The target is CheW, a chemotaxis protein from an unclassified Synechococcales cyanobacterium. The site spans several strands and their adjoining loops, with a hydrophobic patch beside an acidic turn.

Target sequence: MAQTPIVESEYLSQLTDIDATLQGERYLGCHLVPNLTVALSVQKITEVLTIPTAAVTPIPRMSPWVMGVYNWRGEVLWVVDLGHLLGLTPWYQQTTSASFHNMLIARTEDATSSTKMGQKMIGLAVGQVQDIETLDPKTKQPASKSIASPELAPFLRGYWLRESGDLLACLDVDAVFSMIAK

Starting antibody Fv: VH: QVQLQESGPGLVKPSETLSLTCTVSGGSLEDHLLSWIRQPPGKGLEWIGYIFNENLTKYNPSLKSRVTISVDTAKNQFSLNLNSVTAADTAVYYCARKRANLINPNSPENRLHVWGQGTPVTVSS VL: DIVMTQSPLSLPVTPGEPASMSCRSSQSLLNSYGNNDLDWYLQKPGQSPQLLIYLASNRFSGVSDRFSGSGSGTNFTLKISRVEAEDVGVYYCMQGLTLPFTFGPGTKVDIK

Modelled complex:
């Protein structure tokens, strides 16, 4: 008996929908300071947490952007102020003191990007966390000298132009790990 | 200081293509949304579209099938082509620009604050 | 598309007195930075539009402090504390949050 064309057409339509999703990769948006949003590849993020400020134990004689350590699942996790690391306003100098931090547990697979603390995972304190977006890497624009400050540009893989004309910066997580390893 | 100036024919016949050019002086085209806006006689403003960095275009859906915006970096110009015009396309056409910025997204530079003088276009037989 | 409306459409004014006009959007204009993406323009007779207020409440450079903007979400107000003869023209609000960018129909300010 001949197969029904309608059933095959629906199956092919479902495959086409799968192909459309393969043209995008998933990114998590977050503020570093109130006026700057960056996107991180979801593949570089292990977990997103909201933690009390008191849960981060300060460690003396560290770089100013090191907030301290946090007990994550029984293990010691170093926590850094990502915006401060990138040359932006430290969390404690922003308009309100935070009782809580949003923290991205970032990871690297690049051995040359390992921190000098010997870890391949680190806690990145950030501002407001936004929804996951699907973004096409092929539409990403290369960084230009007029778009980002000299301090921020080395940590970007480029940017996307949102419909409104807002720019969404693509953070280079491995470059962040390399900066920390110094 | 940046200045924008529209140029092109003031009269276009129905069904033909309206072609306008905006010349930018005193500034770069790079990292700006280079925009066209129109205003029919006695009516409000309508955003037509923009081009960003030579390759990213966005158009008003009401005009998308008929409109093309392009850049000529050698002349520091950007252009509007509107195909198959009718009397409804009679308007004053403005070019304008706004900057894109990562660090200062709320800067006044990121608003449409630089406009051309406008060029009237009549579509008539 | 975000529909923008303005009230009143015609606003006769007396020099020296205050004036107020409103703009409404069909959906919230709050952007991901916590600002309302609503700009106000003045188009004087025979001229191109000029920016007055950006992001709902910020006065553009060179604009008289007689102008102030306020509001959030879907409701916005432009105020002139003391109207002067050079304030005559059509005042447009524009949303820049989503494409297509859309303008209100305008409030025409004339001297009584």
């Amino acid at each position: 008996m001949a197969q029904t064309p309608i059933v095959e057409s629906e199956y092919l339509s479902q495959l086409t929908d799968i192909d459309a999703t393969l043209q995008g990769e998933r990114y998590l948006g977050c503020h570093l300071v109130p006026n700057l949003t960056v996107a991180l590849s979801v593949q570089k993020i292990t977990e997103v947490l909201t933690i009390p400020t008191a849960a981060v134990t300060p460690i003396p004689r560290m770089s100013p952007w090191v907030m301290g350590v946090y007990n994550w699942r029984g293990e010691v996790l170093w926590v850094v102020d990502l915006g401060h690391l990138l040359g932006l306003t430290p969390w404690y100098q922003q308009t309100t003191s935070a009782s809580f931090h949003n923290m991205l547990i970032a990871r690297t697979e690049d051995a040359t990007s390992s921190t000098k603390m010997g870890q391949k995972m680190i806690g990145l304190a950030v501002g407001q966390v936004q929804d996951i977006e699907t973004l096409d890497p092929k539409t990403k624009q290369p960084a230009s000298k007029s778009i980002a400050s000299p301090e921020l540009a080395p940590f970007l893989r480029g940017y996307w132009l949102r419909e409104s004309g807002d720019l969404l910066a693509c953070l280079d997580v491995d470059a962040v790990f390399s900066m920390i390893a110094k | 200081q940046v200045q924008l100036q529209e140029s092109g024919p003031g009269l276009v016949k129905p069904s033909e293509t309206l072609s306008l050019t905006c010349t930018v002086s005193g500034g770069s085209l790079e990292d700006h949304l280079l925009s066209w806006i129109r205003q029919p006689p006695g009516k409000g403003l309508e955003w037509i579209g923009y081009i960003f960095n030579e390759n990213l275009t966005k158009y008003n859906p009401s005009l998308k099938s008929r409109v093309t915006i392009s850049v000529d970096t050698a002349k520091n110009q950007f252009s509007l082509n509107l195909n198959s015009v009718t009397a409804a396309d009679t308007a004053v056409y403005y070019c304008a620009r706004k900057r894109a910025n990562l660090i200062n997204p709320n800067s006044p530079e990121n608003r449409l604050h630089v406009w051309g003088q406008g060029t009237p276009v009549t579509v008539s037989s | 598309d975000i529909v923008m409306t303005q009230s009143p459409l015609s606003l006769p004014v007396t020099p020296g007195e205050p004036a107020s006009m409103s703009c409404r959007s069909s959906q919230s204009l709050l952007n991901s930075y916590g600002n309302n993406d609503l700009d106000w323009y003045l188009q004087k007779p025979g001229q191109s539009p000029q920016l007055l207020i950006y992001l709902a409440s910020n006065r553009f450079s060179g604009v008289s402090d007689r102008f102030s903007g306020s509001g959030s979400g879907t409701n916005f107000t432009l105020k002139i504390s003391r109207v002067e003869a050079e304030d005559v023209g059509v005042y447009y609000c524009m949303q820049g949050l989503t494409l297509p960018f859309t303008f209100g129909p305008g409030t025409k300010v004339d001297i009584k």

All structures and binding effects here are computed predictions, not laboratory measurements. Antibody residues carry H: (heavy) or L: (light) and are numbered sequentially along each chain; unprefixed residues are CheW's. The patch includes I147, Y159, L161 and L167, and the turn region runs from R162 to D166. Each mutant is made from and compared with the reference, the best design so far.

The first mutant carries H:D31N in CDR-H1, where the aspartate hydrogen-bonds to S144 and S146 and rests against I147. It ranks higher and becomes the reference. Asparagine gives up S144, keeps the other contacts and adds a bond to the S146 backbone. Unlike a carboxylate, its amide can donate hydrogen bonds, which may suit this loop.

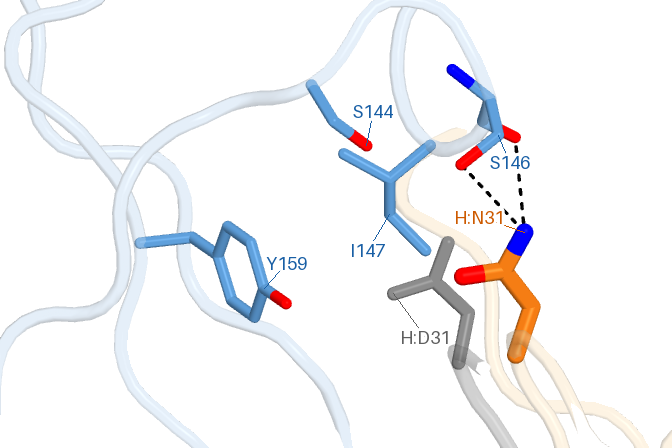
H:D31N near S144, S146, I147 and Y159, with the old side chain gray, the new one orange and target residues blue. The close-ups each come from a single predicted structure, whose polar contacts are dashed; the description keeps to bonds found in a majority of the models.

H:N101S changes a CDR-H3 asparagine that only grazes I147 and L167. The edit is predicted to improve binding and is kept. Serine merely brushes L167, so the contacts do not explain the gain; a small side chain may simply fit the loop better.

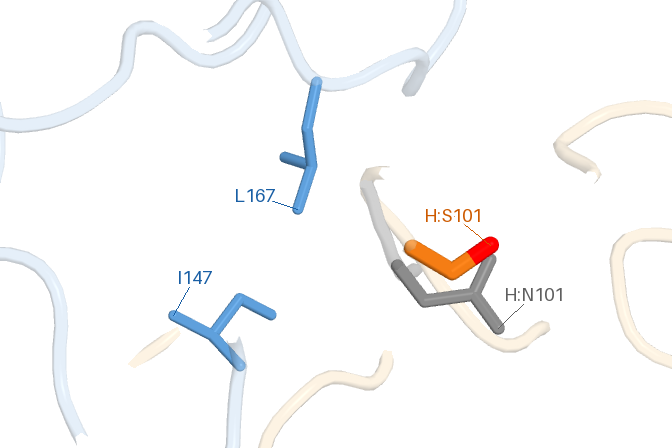
H:N101S beside I147 and L167.

The next mutant combines H:F52L and H:L102Y. The CDR-H2 phenylalanine lies against Y159, L161 and L167, and the CDR-H3 leucine against I147, L167 and A169. It ranks far lower and is dropped. H:L52 hardly reaches Y159, while H:Y102 adds contacts with L36, A148 and L156. Losing the ring over the patch is a plausible cause, though the bulky tyrosine could also contribute.

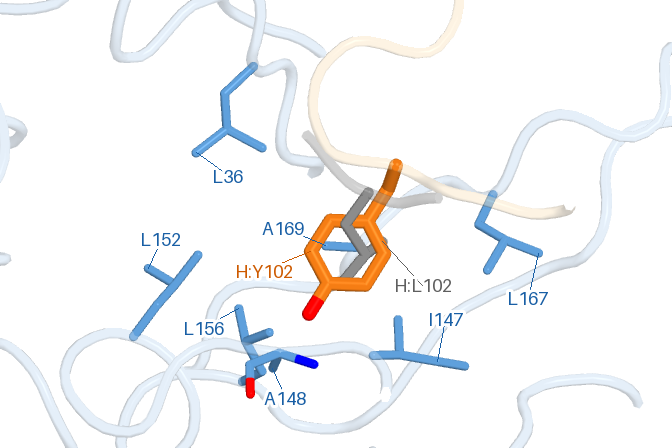
H:L102Y among L36, I147, A148, L156, L167 and A169.

H:N31D and H:S101N restore two starting residues, together with H:I103P in CDR-H3. In the reference, H:N31 engages S146 and I147, H:S101 skims L167, and H:I103 leans on L36. This mutant is inferior by the score. The aspartate regains S144, the asparagine bonds to G165, D166 and L167, and the proline trades L36 for a backbone bond to N35. Undoing two favorable edits could account for the decline, so the proline's own effect is unknown.

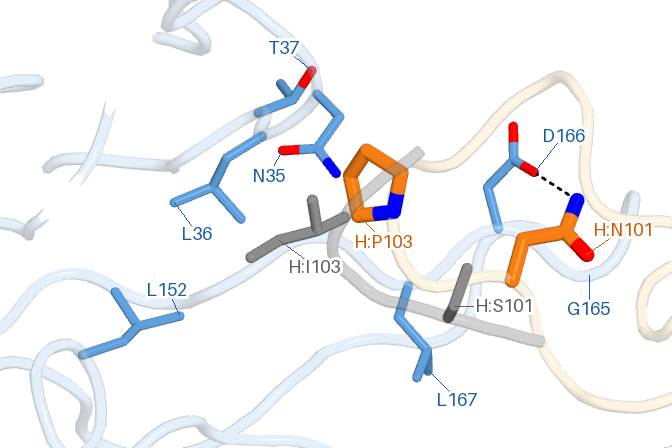
H:I103P and H:S101N with N35, L36, G165, D166 and L167.

In CDR-L3, L:F101L replaces a ring that sits against S164. The edit is predicted to be harmless, but brings no clear gain and is not kept. Leucine has no lasting target contact, suggesting that the phenylalanine's packing contributes little.

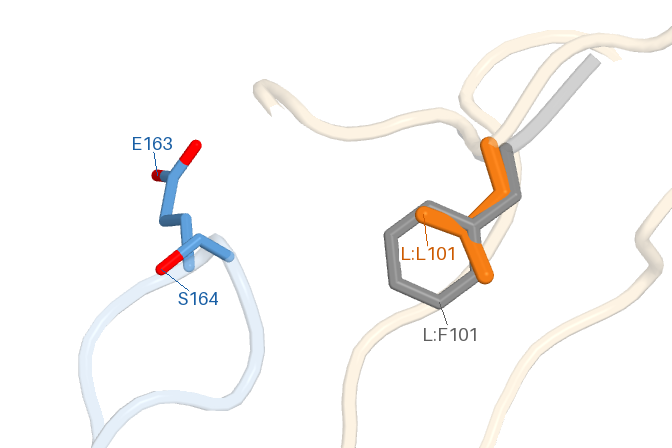
L:F101L near E163 and S164.

H:K58R in CDR-H2 comes with L:S32H in CDR-L1. The lysine has no stable partner on CheW, and the serine's backbone hydrogen-bonds to the target's H31. The pair is superior by the score, and both edits enter the reference. Histidine lies against R162 and hydrogen-bonds to it, while its backbone bonds to Q130; arginine just reaches L161. The histidine has the richer contacts, but neither edit is tested alone.

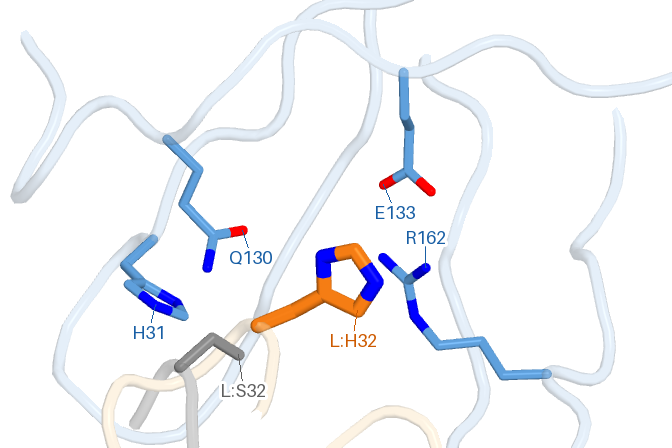
L:S32H with the target's H31, Q130, E133 and R162.

H:P105N alters a CDR-H3 proline resting on N35. The ranking hardly moves, and proline stays. Asparagine makes only glancing contact with P34 and N35, so neither the ring's rigidity nor its packing seems essential.

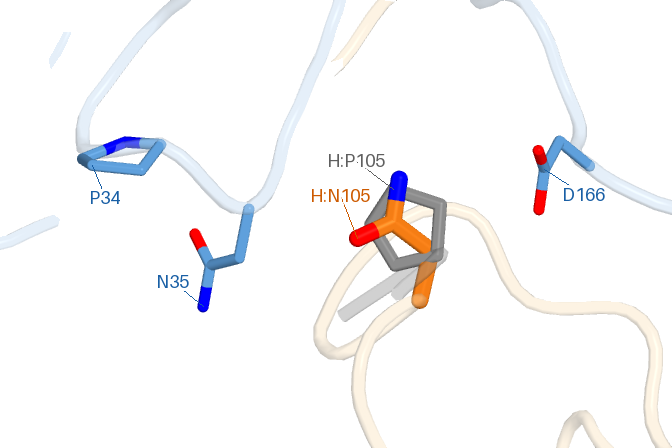
H:P105N near P34, N35 and D166.

Also in CDR-H3, H:K98N replaces a lysine that hydrogen-bonds to the S164 backbone. This is predicted to impair binding and is discarded. Asparagine holds no steady contact with CheW. It is probably too short to reach the turn, and it also lacks a positive charge to complement E163 and D166.

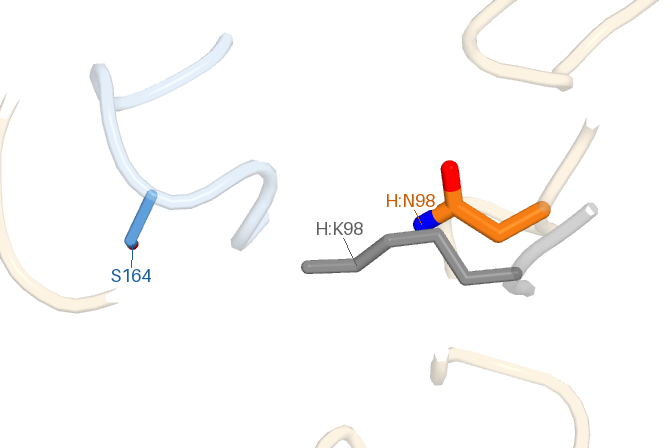
H:K98N with S164.

Another mutant joins H:N53Q in CDR-H2 with L:L99V and L:F101W in CDR-L3. Beforehand, the asparagine grazes Y159, the leucine meets E163 through packing and its own backbone, and the phenylalanine touches E163 and S164. The combination ranks higher and becomes the reference. Glutamine lightly touches I147 and Y159, valine preserves the E163 contacts, and tryptophan rests on S164 while hydrogen-bonding to the E163 backbone. The indole NH, a donor that phenylalanine and leucine lack, offers a likely explanation, although the credit cannot be divided. Nearby, H:R58 now bonds to the L161 backbone.

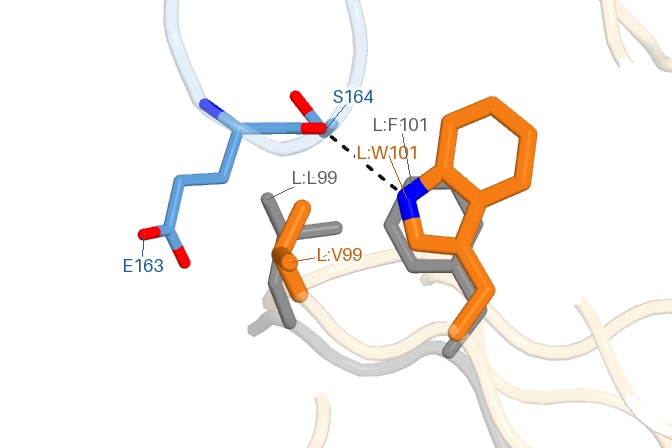
L:F101W and L:L99V beside E163 and S164.

H:F52Y and L:H32Y change the ring covering Y159, L161 and L167 and the histidine engaging R162. The mutant ranks about level with the reference, which stands. H:Y52 loses L167 but still covers Y159 and L161, adding a hydrogen bond to Y159. L:Y32 stays against R162 without bonding to it. Both positions remain aromatic, which may preserve the packing that matters.

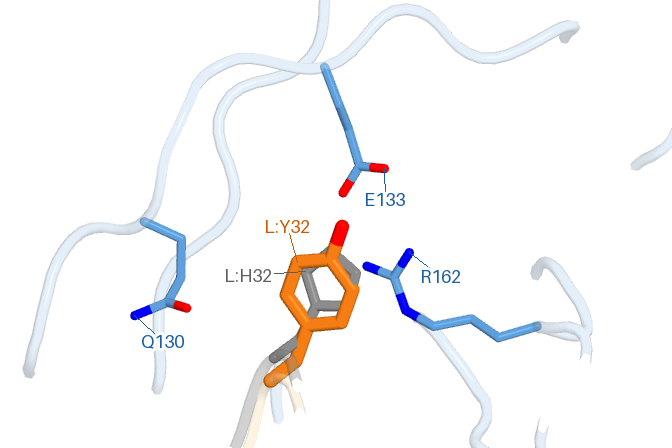
L:H32Y with Q130, E133 and R162.

H:Y50M, H:R58Q and L:V99H all surround E163. The CDR-H2 tyrosine bonds to its backbone, the arginine touches it while bonding to the L161 backbone, and the valine offers packing and a backbone bond. Together the edits are predicted to be harmful, and none is kept. Histidine adds a bond to the E163 backbone, but methionine only skims L161 and glutamine loses touch with CheW. The lost heavy-chain bonds probably outweigh the new one.

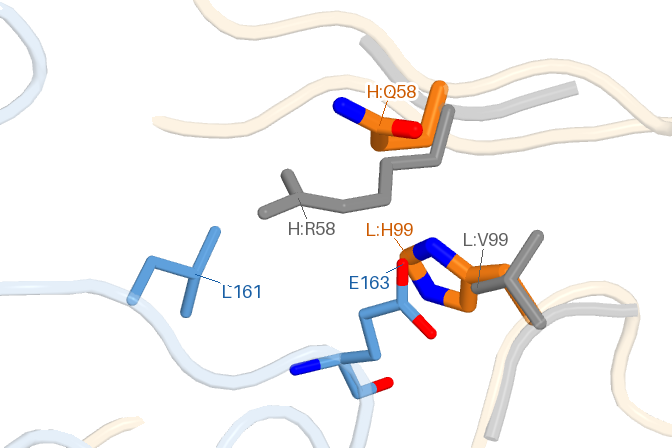
L:V99H and H:R58Q near L161 and E163.

L:G96S adds a side chain to a CDR-L3 glycine in faint contact with S164. Predicted binding is essentially unchanged, so glycine remains. Serine's contact is just as faint, suggesting room for a small side chain but little for it to do.

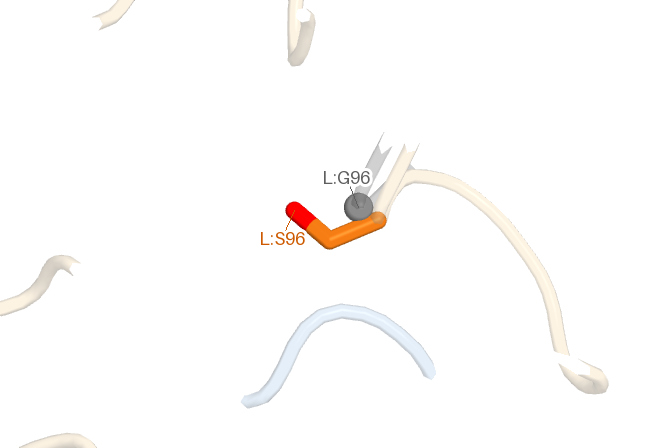
L:G96S, with no target residue close enough to be drawn.

H:S101F revisits the serine that brushes L167. The mutant ranks lower and is set aside. Phenylalanine lies against G165 and D166, and its backbone pairs with G165 and L167. Meanwhile, H:N104 loses its backbone pairing with N35, and L:Y33 its bond to L167. As with asparagine here, a larger residue may shift the loop, buying local contacts at the expense of others.

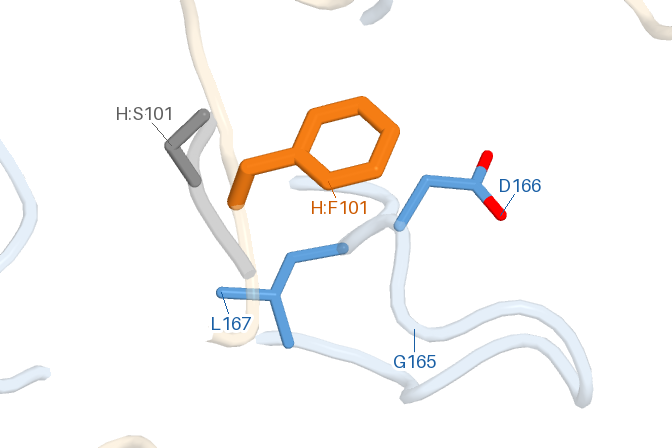
H:S101F with G165, D166 and L167.

H:F52V and H:L56N both lie in CDR-H2, where phenylalanine covers Y159, L161 and L167 and leucine meets Q141 and L161. The result is far inferior by the score, and the reference holds. Valine retains only L161, and asparagine scarcely reaches the leucine's partners. A smaller aliphatic residue at H:52 again accompanies a large drop, pointing to the ring's importance, though each time a second edit is present.

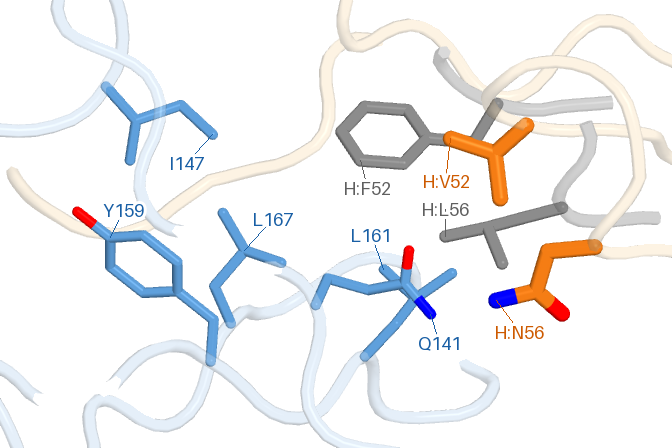
H:F52V and H:L56N among Q141, I147, Y159, L161 and L167.

H:L102D puts a charge in place of the leucine nestled against I147, A148, L167 and A169. The mutant ranks about the same and is not adopted. Aspartate contacts N35 instead of the patch, and H:S101 gains a backbone bond to G165. The loop may compensate by rearranging, but the contacts do not fully explain why the lost packing costs so little.

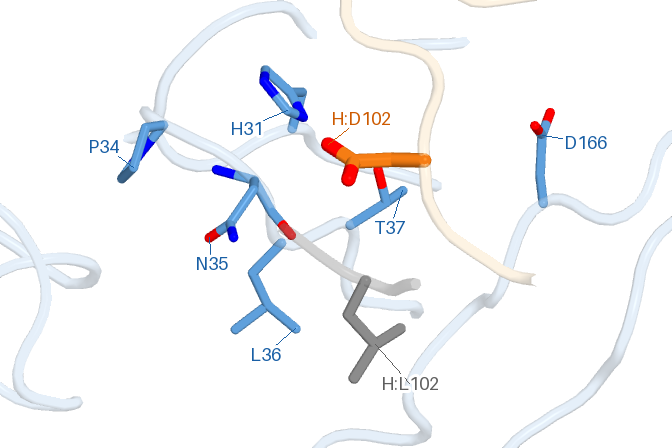
H:L102D, with the old binder laid onto the new pose, near the target's H31, P34, N35, L36, T37 and D166.

The best design overall carries H:D31N, H:N53Q, H:K58R, H:N101S, L:S32H, L:L99V and L:F101W. It ranks far higher than the start, and its interface is predicted with confidence.

Final sequences: VH: QVQLQESGPGLVKPSETLSLTCTVSGGSLENHLLSWIRQPPGKGLEWIGYIFQENLTRYNPSLKSRVTISVDTAKNQFSLNLNSVTAADTAVYYCARKRASLINPNSPENRLHVWGQGTPVTVSS VL: DIVMTQSPLSLPVTPGEPASMSCRSSQSLLNHYGNNDLDWYLQKPGQSPQLLIYLASNRFSGVSDRFSGSGSGTNFTLKISRVEAEDVGVYYCMQGLTVPWTFGPGTKVDIK

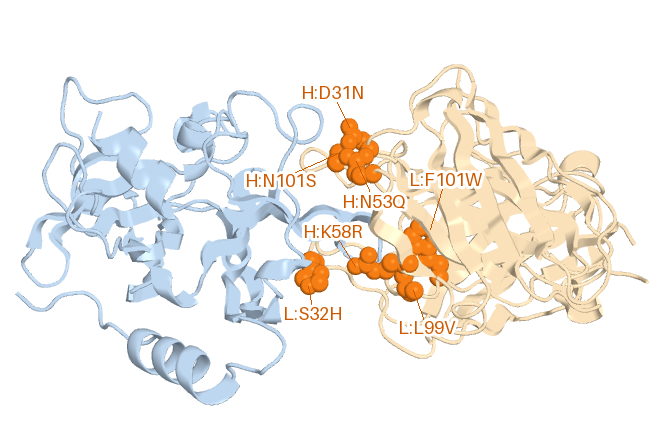
The final complex, with CheW pale blue, the antibody pale orange and side chains that differ from the start as orange spheres.

Against this site, the predictions favor hydrophobic cover on the patch and hydrogen-bond donors facing the exposed backbone around it. An aromatic ring at H:52, supported by leucine at H:56, appears to anchor the binder over Y159 and L161. Along the backbone from L161 to S164, the favored donors are long or aromatic: H:K98, H:Y50, H:R58 and L:W101, with only the lysine's value shown by a single edit. The predictions also prefer a neutral amide at H:31 beside S146 and a small serine at H:101, while histidine or tyrosine at L:32 seems to suit R162.

The changes to avoid are small aliphatic replacements at H:52, bulk at H:101, and removal of the donors that reach the turn. H:102 and H:105 each tolerate a polar replacement despite their modelled packing, so a contact alone does not show that a residue is needed.